# Designing an antibody Fv against a bacterial NIPSNAP domain-containing protein

Target sequence: MFYFVSFNPRERAKRDQIVEAYRRYARHFEKKIPQFKLVGFYSRSVLLGSRPHYLAIWEFSDYSNLDEWNKVFAKDKEGQKLAKALGDLATDWEAKVMSNLI

Starting Fv, numbered sequentially along each chain (H: heavy, L: light, target residues unprefixed): VH: EVQLVESGGGLIQPGGSLRLSCAASGLTSFNFGLSWVRQAPGKGLEWVSVLWLTGTTEYAGSVKGRFTISRDNSKNTLYLQMNSLRAEDTAVYYCARNNMGQTMDVWGQGTTVTVSS VL: DIQMTQSPSSLSASVGDRVTITCRASQSDDDIVNWYQQKPGKAPKLLIYADELLESGVPSRFSGSGSGTDFTLTISSLQPEDFATYYCQQYDDSDLWTFGPGTKVDIK

All structures and binding outcomes here come from computation, not from measurement.

## The light chain and target residues A74 to K84

Round 1. What follows from swapping Y to F at position L:49, D to E at L:51, L to G at L:54 and Y to E at L:91?

Prediction: The variant ranks far worse than the starting design, which remains the current lead. Originally, L:D51 forms a salt bridge with K77, L:Y91 rests against A74, L:Y49 brushes Q80 and K84, and L:L54 grazes K84. The variant cannot be placed reliably, so its contacts offer no explanation.

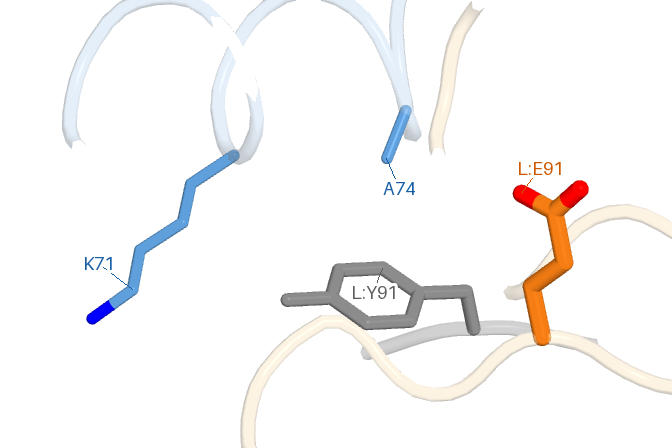
Y to E at L:91 near target K71 and A74, with the old side chain gray, the new one orange and target residues blue. Dashes in these pictures mark polar contacts in a single prediction; the text follows the consensus of the predictions, so the two can differ.

Round 2. How does the Fv fare with F to H at position H:32, D to E at L:51, L to N at L:53 and L to F at L:54?

Prediction: It is predicted to bind far more weakly, again without a dependable pose. In the current lead, H:F32 meets N70, and L:L53 lies along Q80, K81 and K84. Asparagine may suit the hydrocarbon stems of those side chains poorly. Both rounds also lengthen L:D51, but neither isolates that swap.

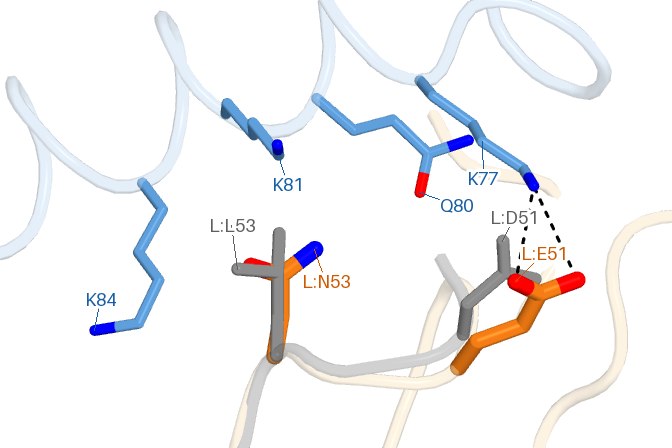
L to N at L:53 and D to E at L:51, with target K77, Q80, K81 and K84.

Round 3. What about N to L at position H:31 with I to L at L:32?

Prediction: Predicted affinity rises, and this pair enters the current lead. Neither residue at H:31 makes steady contact. L:L32 keeps the isoleucine's contacts with K75 and K77 but leaves D76. Nearby, L:D31 gains a salt bridge to K75 and L:L54 a backbone hydrogen bond to K84. Leucine's different branching may let the light chain settle better, though either swap could be responsible.

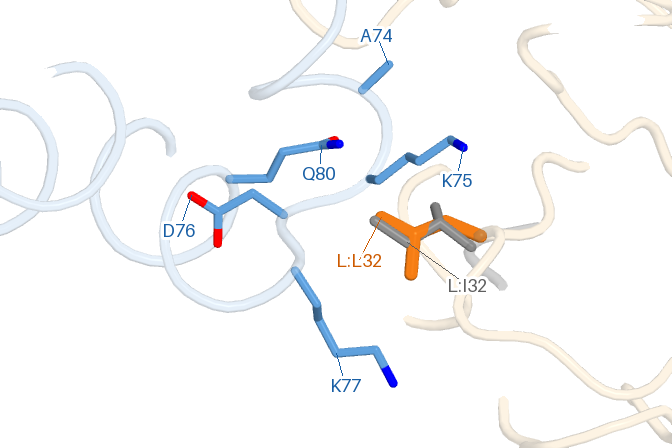
I to L at L:32, beside target K75, D76 and K77.

Round 4. What does A to H at position L:50 do by itself?

Prediction: The predicted effect is strongly negative, so alanine stays. Its methyl group sits against Q80, whereas the histidine variant has no trustworthy pose. Because this is a lone swap, it suggests that the spot has too little room for a ring.

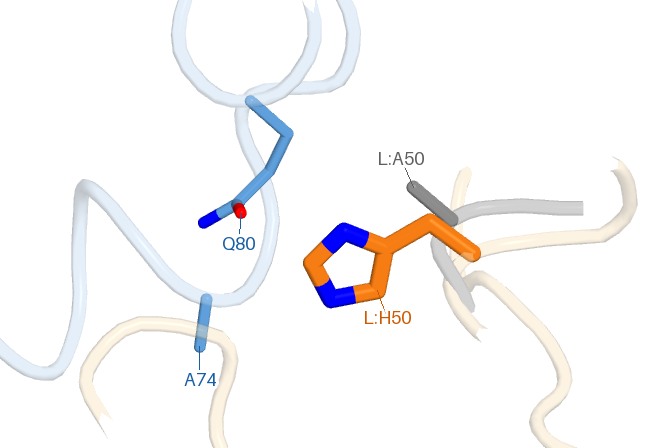
A to H at L:50, with target A74 and Q80.

## The heavy-chain loops and their light-chain neighbours

Round 5. What happens with S to A at position H:29, F to L at H:30, D to G at L:31 and L to A at L:32?

Prediction: This variant ranks worse and is set aside. H:A29 and H:L30 both touch W93, but the serine's hydrogen bond to the W93 backbone and its contact with E94 are gone. L:G31 loses the K75 salt bridge, and L:A32 only skims A74 and K77. H:T56 gains a hydrogen bond to D67, which apparently cannot offset the trimming.

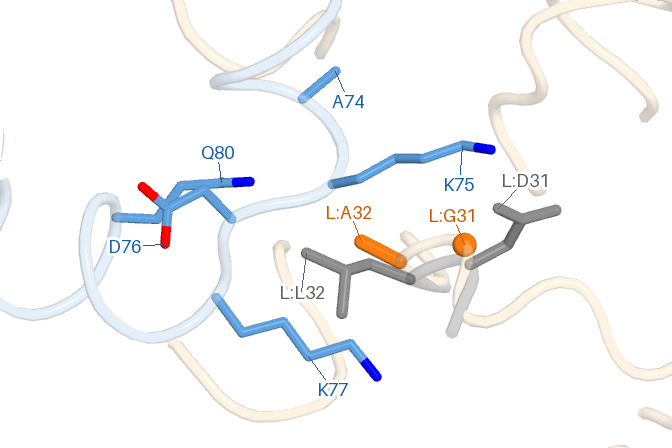
L to A at L:32 and D to G at L:31, near target A74, K75 and K77.

Round 6. Does it matter if L goes to I at position H:53 and M to A at H:100?

Prediction: Predicted affinity is about unchanged, and the current lead stands. H:53 loses a faint contact with L66. H:A100 still meets W69 and F73, so methionine's length may be dispensable against these aromatic rings.

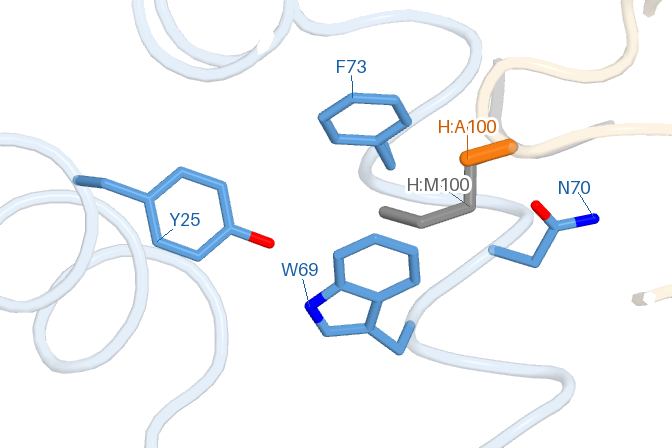
M to A at H:100, with target W69 and F73.

Round 7. How does L to I at position H:53 fare alongside T to S at H:54, T to Q at H:103 and D to S at L:95?

Prediction: The Fv is predicted to bind more tightly, and all four swaps carry forward. H:I53 now nestles against L66. H:S54 keeps the threonine's Y63 contact and hydrogen bond to D67, adding a backbone hydrogen bond to D67. H:Q103 reaches far enough to hydrogen-bond with Q80, while L:95 has no steady contact in either form. The added polar bonds are a plausible cause, but no swap is isolated.

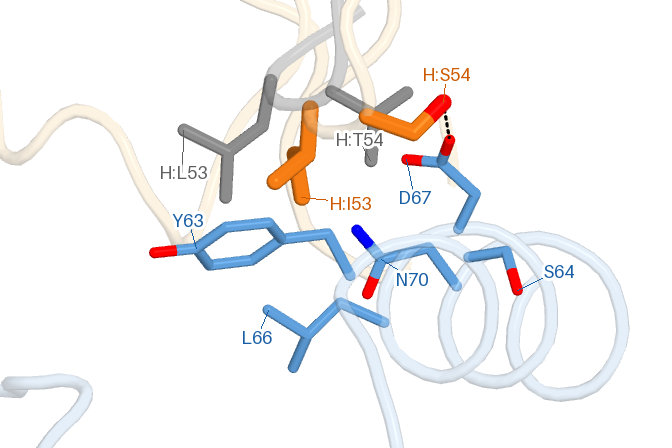
T to S at H:54 and L to I at H:53, with target Y63, L66 and D67.

Round 8. What comes of G to V at position H:101, D to P at L:30, A to V at L:50 and L to V at L:54?

Prediction: Predicted affinity falls steeply, so none is kept. H:V101 presses on F73 and Q80, which glycine only grazed. L:P30 leans more fully on K75, L:V50 adds K77 to its Q80 contact, and L:V54 still skims K84. However, L:L53 loses Q80. The valines at H:101 and L:50 may crowd that region, a reminder that more contact need not mean a better fit.

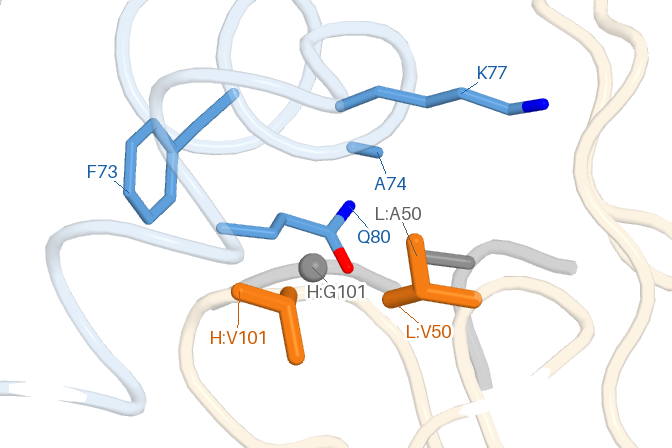
G to V at H:101 and A to V at L:50, with target F73, K77 and Q80.

Round 9. What is the effect of W to H at position H:52 and Q to Y at H:103?

Prediction: The variant ranks about level with the current lead, which is retained. The smaller ring at H:52 has only a marginal hold on D67, and H:Y103 brushes Q80 without the hydrogen bond. H:M100 trades W69 for N70. That Q80 bond thus looks optional, which cautions against crediting it for round 7.

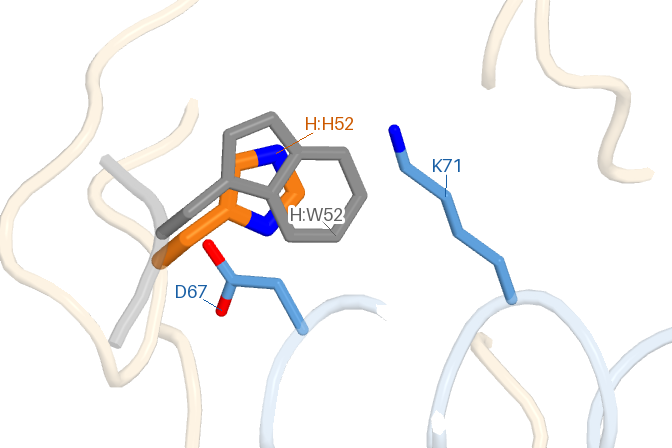
W to H at H:52, with target D67 and K71.

## CDR-L1, CDR-L2 and CDR-H2

Round 10. How does the design respond to D to V at position L:30 and L to R at L:32?

Prediction: It ranks far worse, and both swaps are dropped. L:V30 loses the aspartate's slight contact with K75, while L:R32 touches K75 and K77 just as leucine does. These contacts explain little, but charge might: the pair removes an acid and adds a base beside the target's lysines.

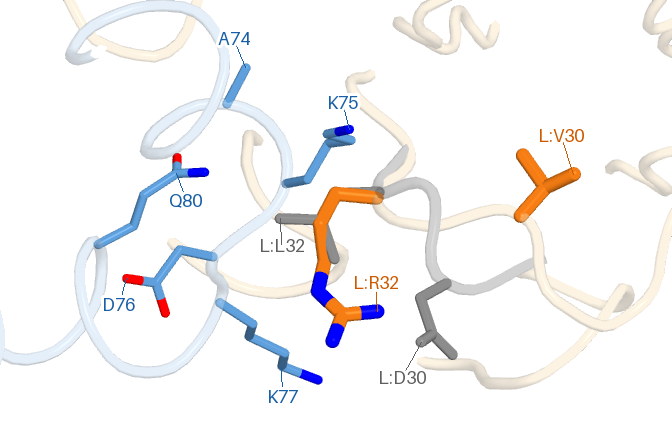
L to R at L:32 and D to V at L:30, near target K75 and K77.

Round 11. What results from L to K at position H:31, I to S at H:53, M to P at H:100 and D to F at L:31?

Prediction: The predicted effect is negative, leaving the current lead in place. H:K31 keeps the Y3 contact that leucine has by now and adds W69. H:P100 retains W69 and F73, L:F31 covers K75 where aspartate now only grazes it, and H:F30 gains K96. Meanwhile H:S53 lets go of L66, and H:S54 of Y63. Poorer hydrophobic cover there may matter, as may the added net positive charge.

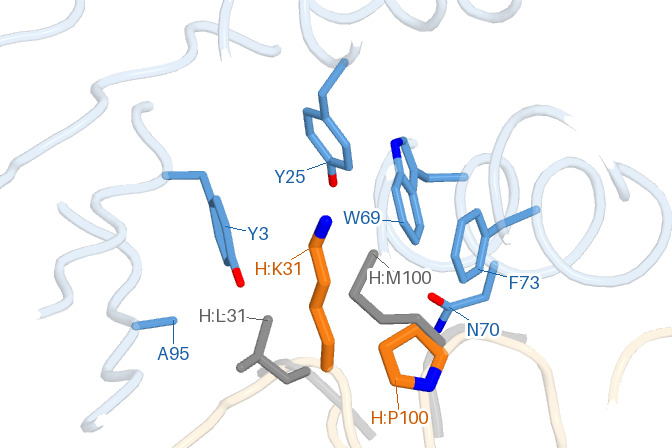
M to P at H:100 and L to K at H:31, with target Y3, W69 and F73.

Round 12. What if S becomes R at position H:54 and L becomes Q at L:32?

Prediction: This Fv is predicted to bind more weakly and is not adopted. H:R54 spreads over Y63, L66 and D67 and keeps the backbone bond to D67, but loses the serine's other hydrogen bond there. L:Q32 retains K77 and exchanges K75 for a hydrogen bond to Q80. H:T56 gains a backbone bond to D67, and H:M100 shifts from W69 to target F29. Losing either the hydroxyl or the leucine could account for the decline.

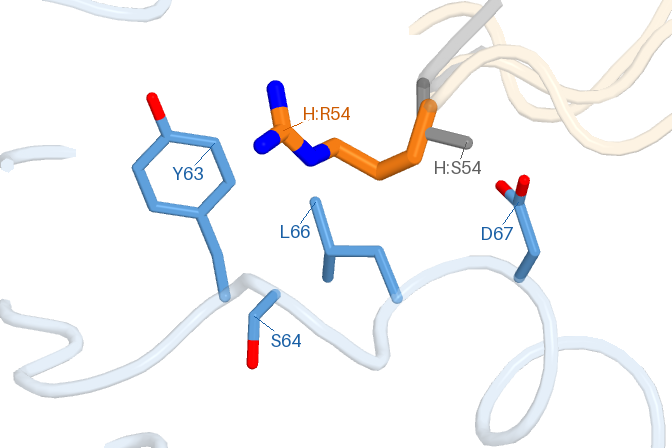
S to R at H:54, with target Y63, L66 and D67.

Round 13. Where do F to S at position H:30, D to Y at L:31, A to R at L:50 and Y to T at L:91 leave the design?

Prediction: Predicted affinity falls sharply, and the current lead is unchanged. There, H:F30 touches V97, L:D31 grazes K75, L:A50 meets Q80 and L:Y91 meets A74. No reliable pose emerges for the variant. Bulk at L:50 is a suspect, given round 4, but the lost aromatic rings could also contribute.

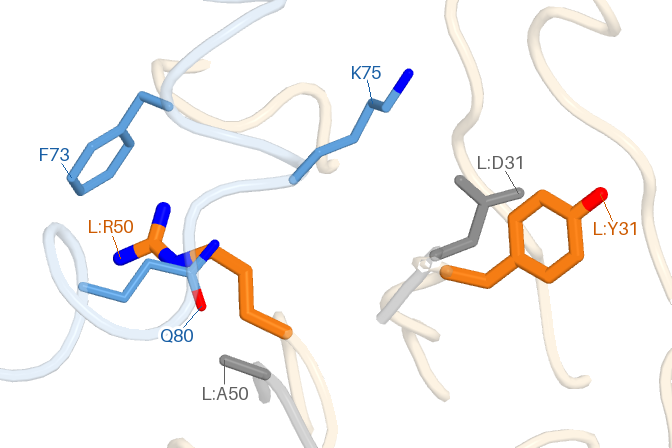
A to R at L:50 and D to Y at L:31, with target F73, K75 and Q80.

Round 14. And A to R at position L:50 paired with L to Y at L:53?

Prediction: The predicted effect is strongly negative, and neither swap is kept. L:R50 lies against Q80 and hydrogen-bonds to it, but L:Y53 keeps only K84, giving up Q80 and K81. The bridge from L:D51 to K77 disappears, as do the bond from H:Q103 to Q80 and the contact of L:L32 with K75. H:L31 gains V97, and H:I53 gains Y63 and D67. The bulkier pair seems to push the Fv into a different position.

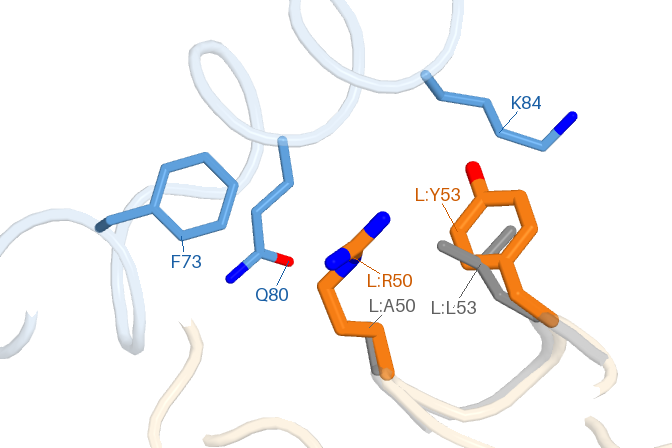
L to Y at L:53 and A to R at L:50, with target F73, Q80 and K84 and the old binder overlaid on the new pose.

## Around target N70

Round 15. What does G to P at position H:33 do alone?

Prediction: The variant ranks better and becomes the current lead. Glycine has no steady contact, proline just brushes N70, and H:L31 picks up V97. With so little new contact, the benefit may come from proline restricting the backbone and holding CDR-H1 in a useful shape.

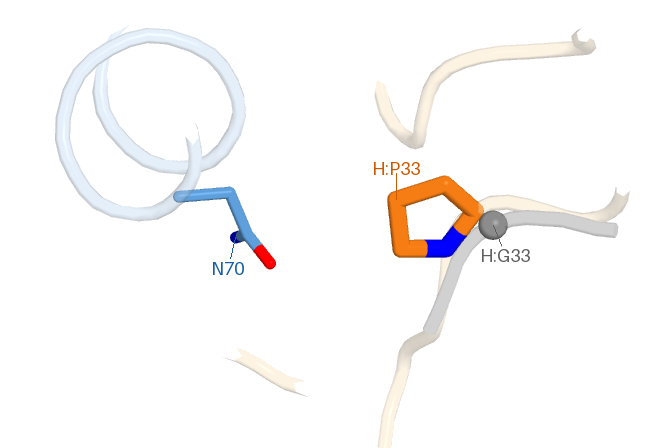
G to P at H:33, beside target N70.

Round 16. What changes with Q to L at position H:102?

Prediction: The predicted effect is roughly neutral, so glutamine stays. Leucine gives up the hydrogen bond to N70, keeps contact with N70 and A74, and adds K71. Elsewhere H:I53 gains Y63 and H:S54 gains S64, while L:Y91 loses A74. The added packing may balance the losses.

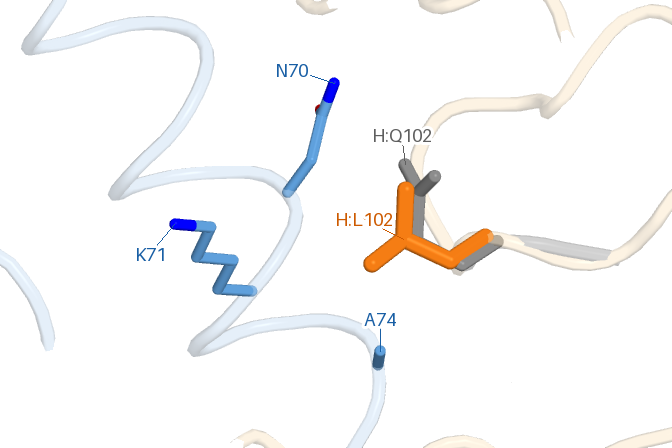
Q to L at H:102, with target N70, K71 and A74.

## The whole interface

The best design is the one from round 15, which combines the swaps of rounds 3, 7 and 15. It ranks far better than the start, and its interface is modelled with confidence.

Its sequence: VH: EVQLVESGGGLIQPGGSLRLSCAASGLTSFLFPLSWVRQAPGKGLEWVSVLWISGTTEYAGSVKGRFTISRDNSKNTLYLQMNSLRAEDTAVYYCARNNMGQQMDVWGQGTTVTVSS VL: DIQMTQSPSSLSASVGDRVTITCRASQSDDDLVNWYQQKPGKAPKLLIYADELLESGVPSRFSGSGSGTDFTLTISSLQPEDFATYYCQQYDDSSLWTFGPGTKVDIK

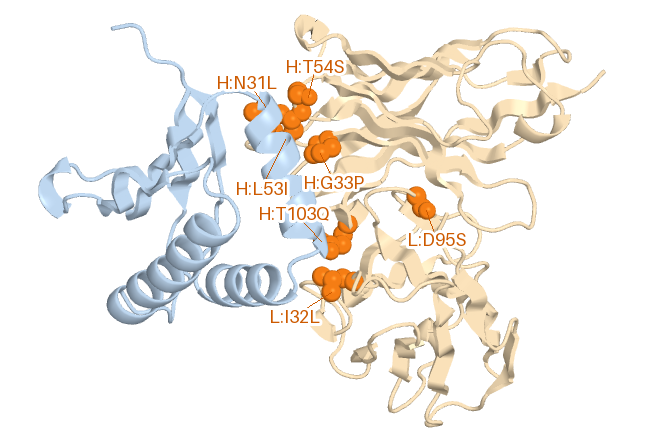
The whole final complex, with the target pale blue, the binder pale orange and side chains that differ from the start as orange spheres.

Against the lysine-rich stretch from K75 to K84, the predictions favor acids interspersed with aliphatic side chains. L:D51 pairs with K77, L:E52 with K77 and K81, and L:D93 with K75, while leucines at L:32 and L:53 lie along the lysines and L:Y91 covers A74. The clearest preference is for a small residue at L:50, facing Q80: every larger one tried comes with a steep predicted loss, though only histidine is tested alone.

For the heavy chain, the predictions favor isoleucine at H:53 against L66, a small hydroxyl side chain at H:54 for D67, and proline at H:33. H:S29, H:F30 and H:L31 hold the segment from W93 to V97 through a backbone hydrogen bond and hydrophobic contact. H:52, H:100, H:102 and H:103 appear more tolerant. The models argue against crowding Q80, bringing positive charge near the lysines, or stripping CDR-L1 of its acids and leucine, although most of that evidence comes from combined swaps.